# Minibinder design against an Alba-like protein from Trichomonas vaginalis

The chemical problem at this site is to cover exposed hydrocarbon side chains while accommodating the acidic, basic and amide groups scattered among them. The surface, formed mostly by helices and strands, belongs to the DNA/RNA-binding protein Alba-like domain-containing protein of Trichomonas vaginalis. The binder is a helical miniprotein of 92 residues. All structures and mutation effects described here are computational predictions, not measurements.

Target sequence: MEVVNVKQHTQMKTLIEYCEKRIDSDNSPGITIVGEEKAVNKAISIAEILKNKYSLIETTTLEESVAKNEPKLTIYLKKTQNSK

Starting binder: MKKFIIKFILKVMKKALSKAIKSDEEDEEDLEYLVEGAILTLKRIIKQFSSESKELGKEYKKVKKKMKNSKLKKKMKLLISLIEKALKLISN

Folding the sequences together gives this model.
């Protein structure tokens, strides 16, 4: 599953369009969105926008970044497989 | 979702909205995505707690109705107020 690390300074439109391309890709099982520190709000918003657009199941974990001792939010978005 | 993750998400979202209100120098398109994400996040969280607090669900519906005719800055202020109410209920 591809991991998208959200950067604070990257525009939301750019991030969302990238994620959409990956989700639309053949054989993609879904996408993982990671937000650290100041990028966490963007990661949350992107994930919710994608869930509103695609049939995705979310699992979310919160941990501290080992390198910086700061919060890290990981959002797993899996495509639903029951269509087959 | 675990309660401590929900509290974290709500706090982060409140901080981001508060910063956006104070800054007049932001990409309006990015702020629209932030607001959209906040609305969707609150909808999901409030639905999860609707059996525990029908008052929170009613407040969400009032705010959503007010936001339909509101400009971006007012939407952010309304969302902050709703987040604060949600945090009080979840913290108890």
């Amino acid at each position: 599953m591809e991991v998208v690390n959200v950067k604070q300074h990257t525009q939301m439109k750019t991030l969302i369009e990238y994620c959409e391309k990956r989700i639309d890709s053949d054989n993609s099982p879904g996408i993982t969105i990671v937000g650290e520190e100041k990028a966490v709000n963007k990661a949350i918003s992107i994930a919710e926008i994608l869930k509103n657009k695609y049939s995705l199941i979310e699992t979310t974990t919160l941990e501290e970044s080992v390198a910086k001792n700061e919060p890290k939010l990981t959002i797993y978005l899996k495509k639903t497989q029951n269509s087959k | 979702m675990k309660k401590f993750i929900i509290k974290f998400i709500l706090k982060v979202m409140k901080k981001a909205l508060s910063k956006a209100i104070k800054s007049d120098e932001e990409d309006e398109e990015d702020l629209e995505y932030l607001v959209e994400g906040a609305i969707l996040t609150l909808k999901r969280i409030i639905k999860q707690f609707s059996s525990e607090s029908k008052e929170l669900g009613k407040e969400y519906k009032k705010v959503k109705k007010k936001m339909k005719n509101s400009k971006l800055k007012k939407k952010m202020k309304l969302l902050i107020s709703l987040i604060e109410k949600a945090l009080k209920l979840i913290s108890n």

At the start, binder helix 1 lies across the target's Val40, Asn41, Ile44, Thr60, Leu62 and Pro71. Helix 2 runs from the target's Met12 and Lys13, past Ile49, to Glu48, Lys51 and Glu58. Each round mutates the template, meaning the best design so far, and is compared with it.

Round 1. E26L replaces a glutamate in a binder loop that has no stable contact with the target. Predicted binding is unchanged, and the template stays. Leu26 finds no partner either, so the added hydrophobic surface presumably has nothing to cover.

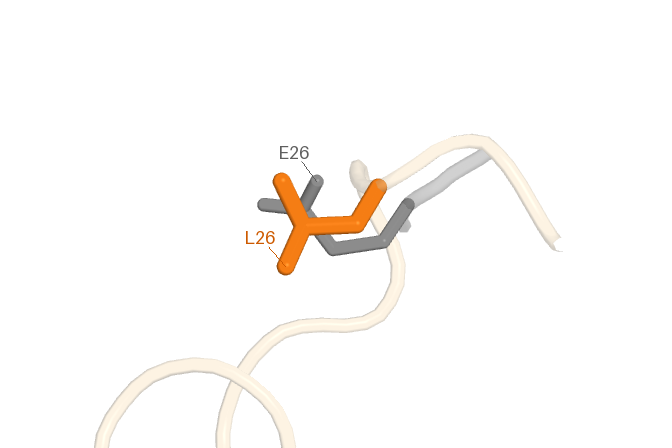
E26L, with no target residue near enough to draw; close-ups show the old side chain in gray, the new one in orange and target residues in blue. Dashes in these pictures mark polar contacts in a single prediction; only those that persist from model to model count as bonds in the text.

Round 2. V12T puts a hydroxyl in place of one methyl of binder Val12, which rests against the target's Val40, Asn41 and Ile44. The calculation has no real preference, and valine stays. Thr12 holds on to Val40 and Asn41 but loses Ile44. Its similar branched shape may preserve enough of the fit.

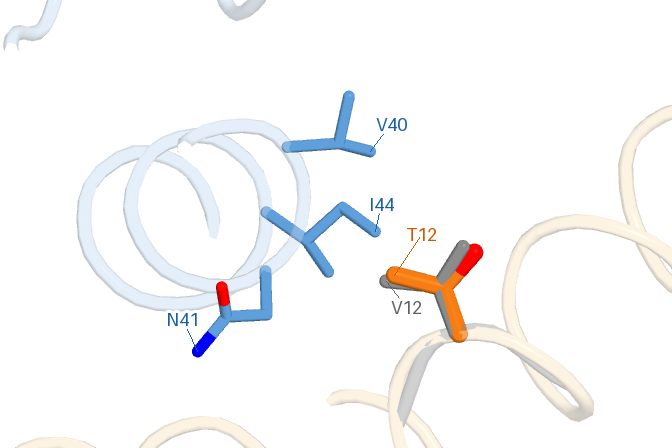
V12T with target Val40, Asn41 and Ile44.

Round 3. Y33L removes the aromatic ring that helix 2 lays over the target's Met12, Lys13, Ile16 and Ile49. Predicted affinity holds level, so the mutation is not kept. Leu33 reaches the same four residues, while binder Glu29 gains a salt bridge to target Lys13 and binder Leu34 gains a backbone hydrogen bond with target Ser45. Hydrophobic coverage seems to matter more here than the ring itself.

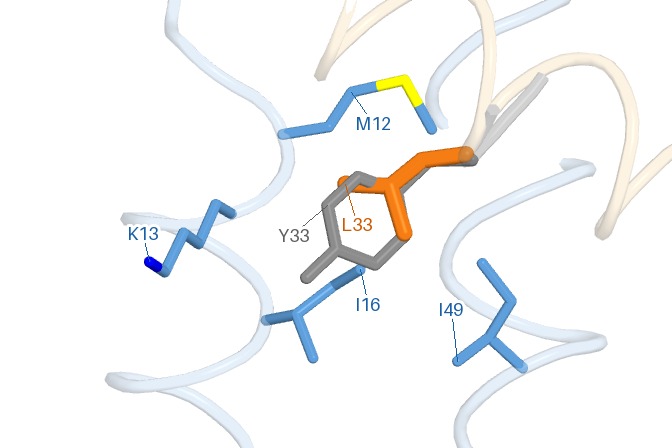
Y33L with target Met12, Lys13, Ile16 and Ile49.

Round 4. R44D reverses the charge of binder Arg44, which forms salt bridges with the target's Glu48 and Glu58 and lies near its positively charged Lys51. The mutation is favored by the calculation and enters the template. Asp44 pairs with Lys51 but now has both glutamates as like-charged neighbors. Turning repulsion from Lys51 into attraction may outweigh that cost, although the contacts alone do not explain why the trade pays.

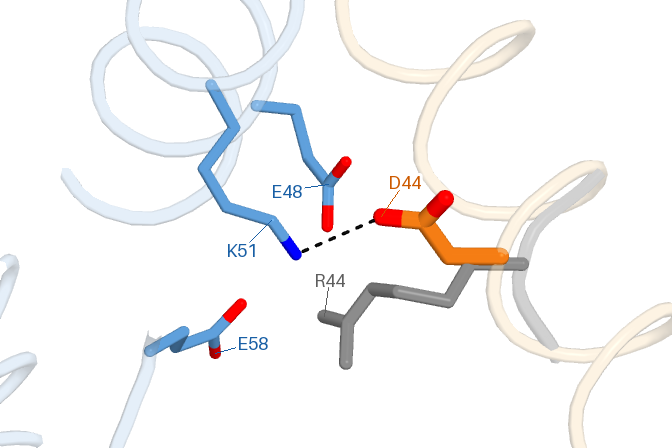
R44D with target Glu48, Lys51 and Glu58.

Round 5. A16S adds a hydroxyl to binder Ala16, which sits against target Asn41. By the model, the variant is about as likely to bind as the template, and it is set aside. Ser16 hydrogen-bonds to Asn41, and binder Leu34 picks up the target's Met12, Lys42 and Ser45. However, binder Met13 loses target Asn41 and Ile44, and binder Glu29 loses target Lys13. The gains and losses may cancel.

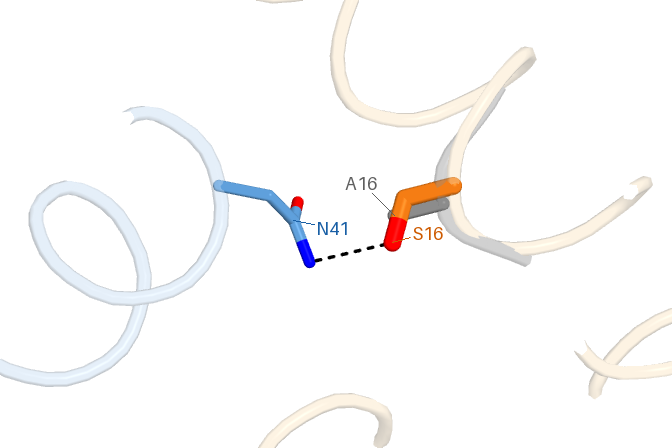
A16S with target Asn41.

Round 6. I9K places a lysine in helix 1, where binder Ile9 leans on target Ile44. Predicted affinity increases, and Lys9 joins Asp44 in the template. The lysine's hydrocarbon stem still contacts Ile44, while its amino group forms a salt bridge with target Glu58. The likely advantage is that one side chain does both jobs, supplying a partner to a glutamate that lost one in round 4.

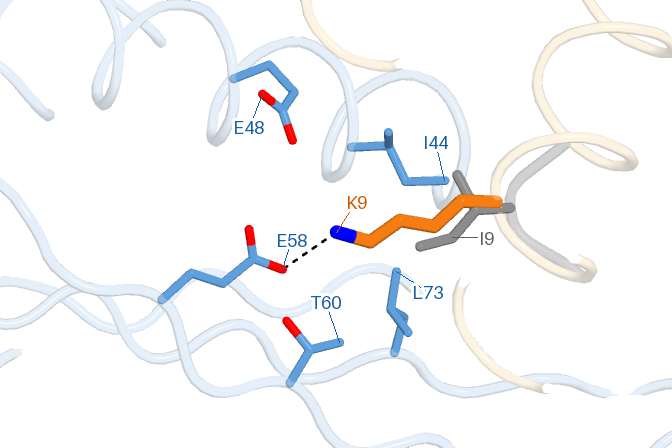
I9K with target Ile44, Glu48, Glu58, Thr60 and Leu73.

Round 7. E36M swaps binder Glu36, which touches target Ile49, for an uncharged side chain of similar length. The calculation neither favors nor disfavors it, and glutamate remains. Met36 contacts only the same isoleucine, suggesting that the glutamate's methylene groups already provide the useful packing.

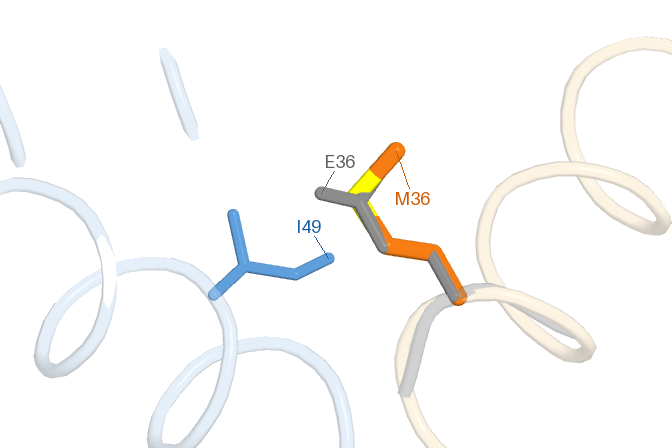
E36M with target Ile49.

Round 8. I5A cuts binder Ile5, which in this template lies against target Thr60, down to a methyl group. Predicted binding is reduced, so isoleucine is retained. Ala5 has no lasting contact with the target. It is probably too short to reach the strand, leaving a gap beneath the start of helix 1.

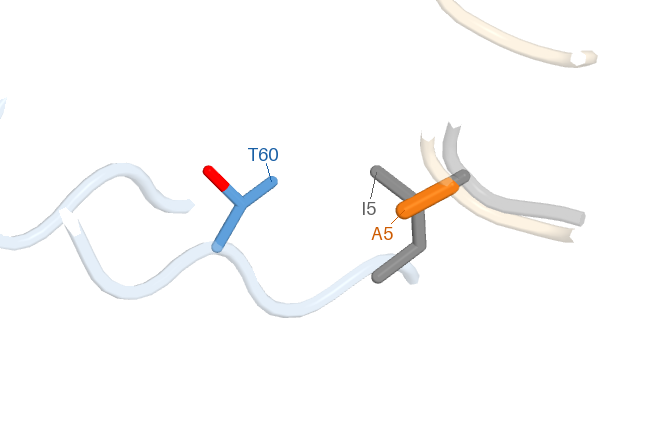
I5A with target Thr60.

Round 9. G57P replaces a glycine in binder helix 3 that makes no regular contact with the target. The variant scores level with the template in the model and is not adopted. Pro57 is also clear of the target. Proline usually strains a helix, so an indifferent interface prediction is no assurance that the binder would fold as well.

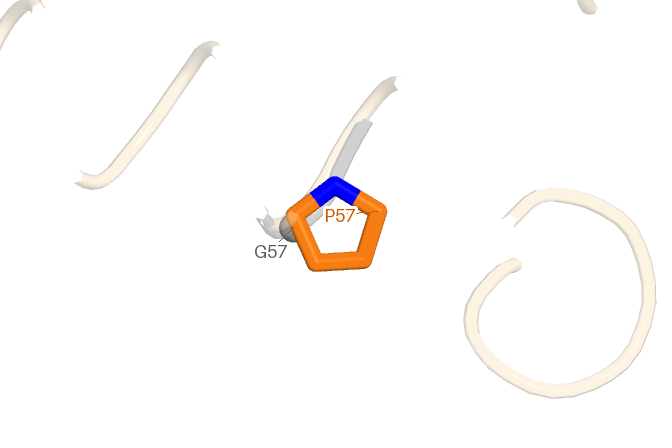
G57P, with no target residue near enough to draw.

Round 10. E36R returns to binder Glu36 and its contact with target Ile49, this time reversing the charge. Predicted affinity is essentially the same, and the template is left alone. Arg36 also rests on Ile49 and forms no salt bridge. Acidic, neutral and basic residues all perform alike here, probably because each offers a hydrocarbon stem.

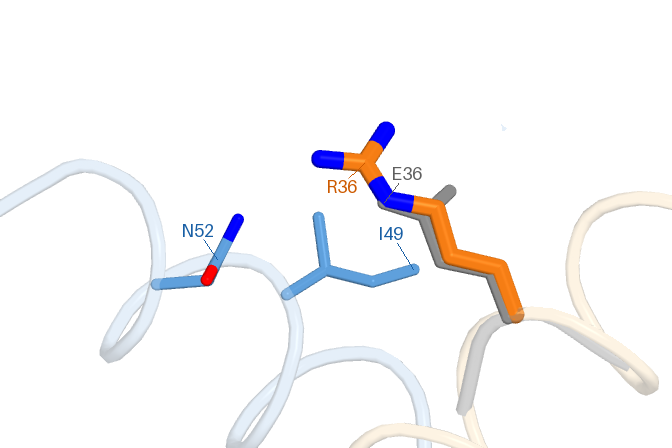
E36R with target Ile49 and Asn52.

Round 11. D30N neutralizes binder Asp30, which contacts target Met12, hydrogen-bonds to its backbone and forms a salt bridge with target Lys42. The model finds binding no more or less likely, so aspartate stays. Asn30 preserves both interactions with Met12, and binder Glu26 takes over the pairing with Lys42. That substitute partner may mask the cost of the lost charge.

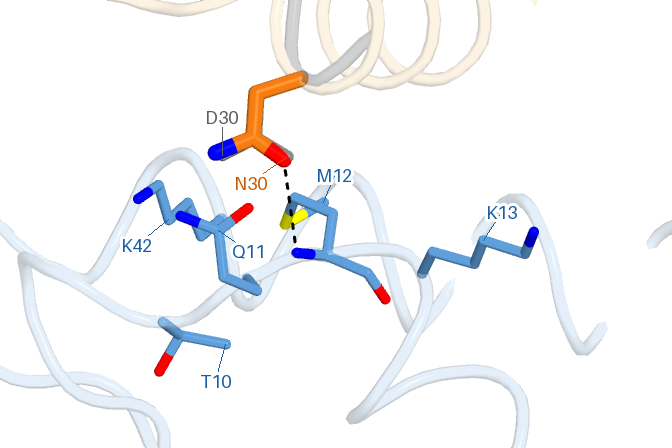
D30N with target Thr10, Gln11, Met12, Lys13 and Lys42.

Round 12. E29D removes one methylene from binder Glu29, which lies alongside target Lys13. Predicted binding does not shift appreciably, and the mutation is dropped. Asp29 no longer stays in touch with the target, which suggests that the original contact contributes little.

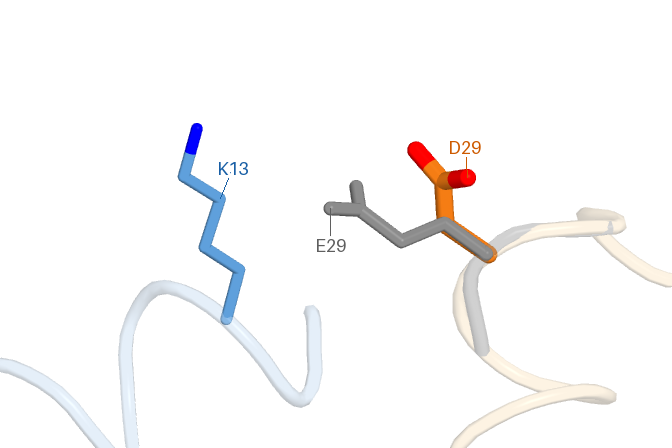
E29D with target Lys13.

Round 13. T41N introduces an amide at binder Thr41, which only grazes the target's Ile44 and Glu48. The calculation rates the two designs about equally, and threonine is kept. The new asparagine settles against Glu48 without a hydrogen bond, apparently too modest a contact to matter.

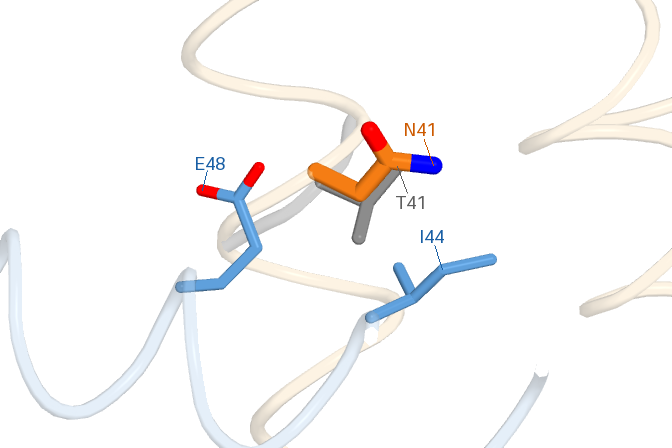
T41N with target Ile44 and Glu48.

Round 14. E29G removes the whole side chain of binder Glu29, the neighbor of target Lys13. Predicted affinity is unchanged, as is the template. Like aspartate, glycine makes no persistent contact, reinforcing the inference that this position carries little of the interface.

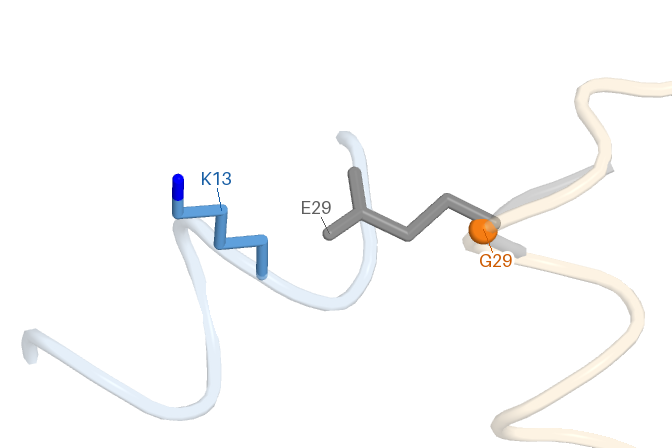
E29G with target Lys13.

Round 15. M13R puts a charged group at binder Met13, which lies over the target's Asn41 and Ile44. The variant is strongly disfavored by the calculation, and methionine stays. Arg13 hydrogen-bonds to Asn41, including its backbone, and to target Ser45, but gives up Ile44. Elsewhere, binder Asp30 gains contact with target Gln11. Losing Ile44 is unlikely to be the whole explanation, since rounds 2 and 5 tolerate similar losses. More probably, the hydrogen bonds cannot repay the cost of taking a bulky charged group out of water without an acidic partner.

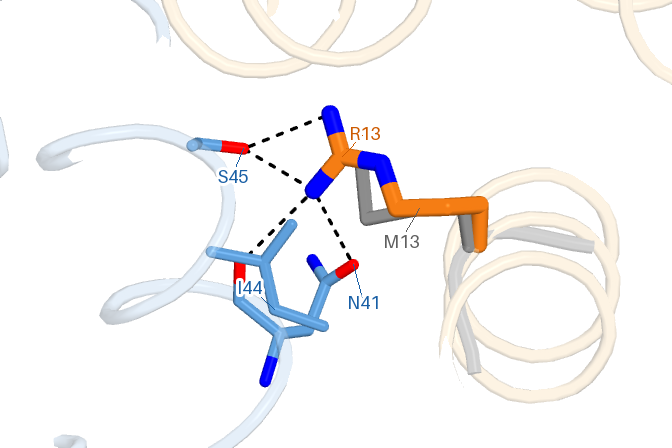
M13R with target Asn41, Ile44 and Ser45.

Round 16. K43Y installs an aromatic ring at binder Lys43, a helix 2 residue with no sustained target contact. Predicted binding stays where it was, and lysine is retained. Tyr43 does not engage the target either, which likely accounts for the lack of effect.

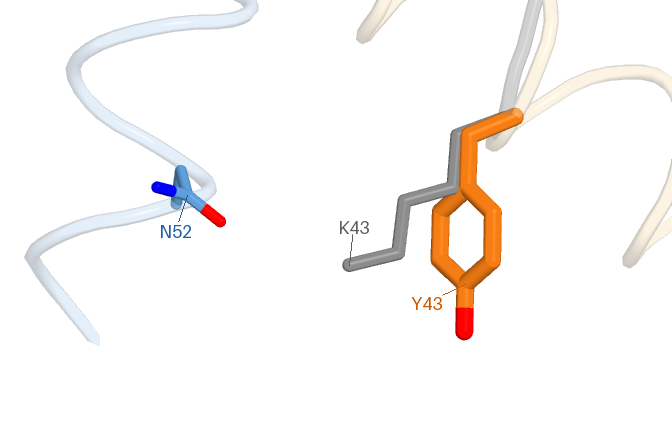
K43Y with target Asn52.

The best design is the template from round 6, carrying R44D+I9K. It scores far above the starting binder in the model, and its interface is predicted with confidence.

Final binder: MKKFIIKFKLKVMKKALSKAIKSDEEDEEDLEYLVEGAILTLKDIIKQFSSESKELGKEYKKVKKKMKNSKLKKKMKLLISLIEKALKLISN

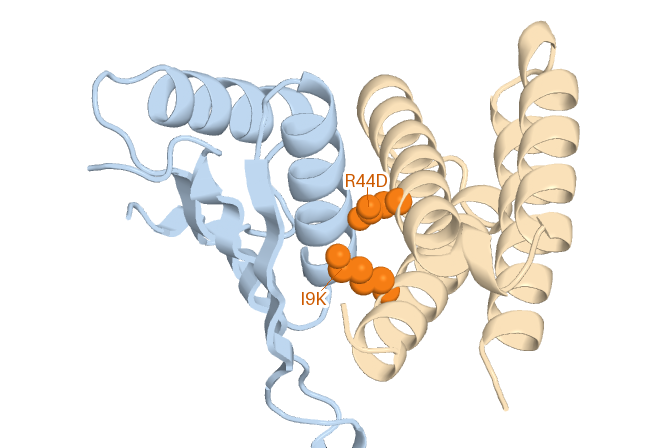
The final complex, with the target in pale blue, the binder in pale orange and the side chains changed by R44D+I9K as orange spheres.

The predictions favor a binder that keeps the target's hydrophobic surface covered. In helix 1, Phe4, Ile5, Phe8, Val12 and Met13 together cover the target's Val40, Ile44, Thr60, Leu62, Pro71 and Leu73. Binder position 5 needs more reach than alanine offers, and position 13 does far better with flexible, uncharged methionine than with arginine. Position 12 accepts valine or threonine, and position 16 alanine or serine. In helix 2, tyrosine or leucine at position 33 covers the patch around the target's Met12 and Ile16, while aspartate or asparagine at position 30 bonds to the backbone of that methionine. Binder Phe4, Phe8 and Leu40 make contacts in the model, but their importance is untested.

The predicted gains come at the target's charged cluster. Binder position 44 prefers aspartate to arginine beside target Lys51. With that aspartate in place, position 9 prefers lysine, which spans target Ile44 and Glu58. The changes tried at binder positions 26, 29, 36, 41, 43 and 57 make little difference. The calculations argue against trimming Ile5 to alanine, pushing an unpaired charge between the target's Asn41 and Ser45, or assuming that extra hydrogen bonds make a better interface.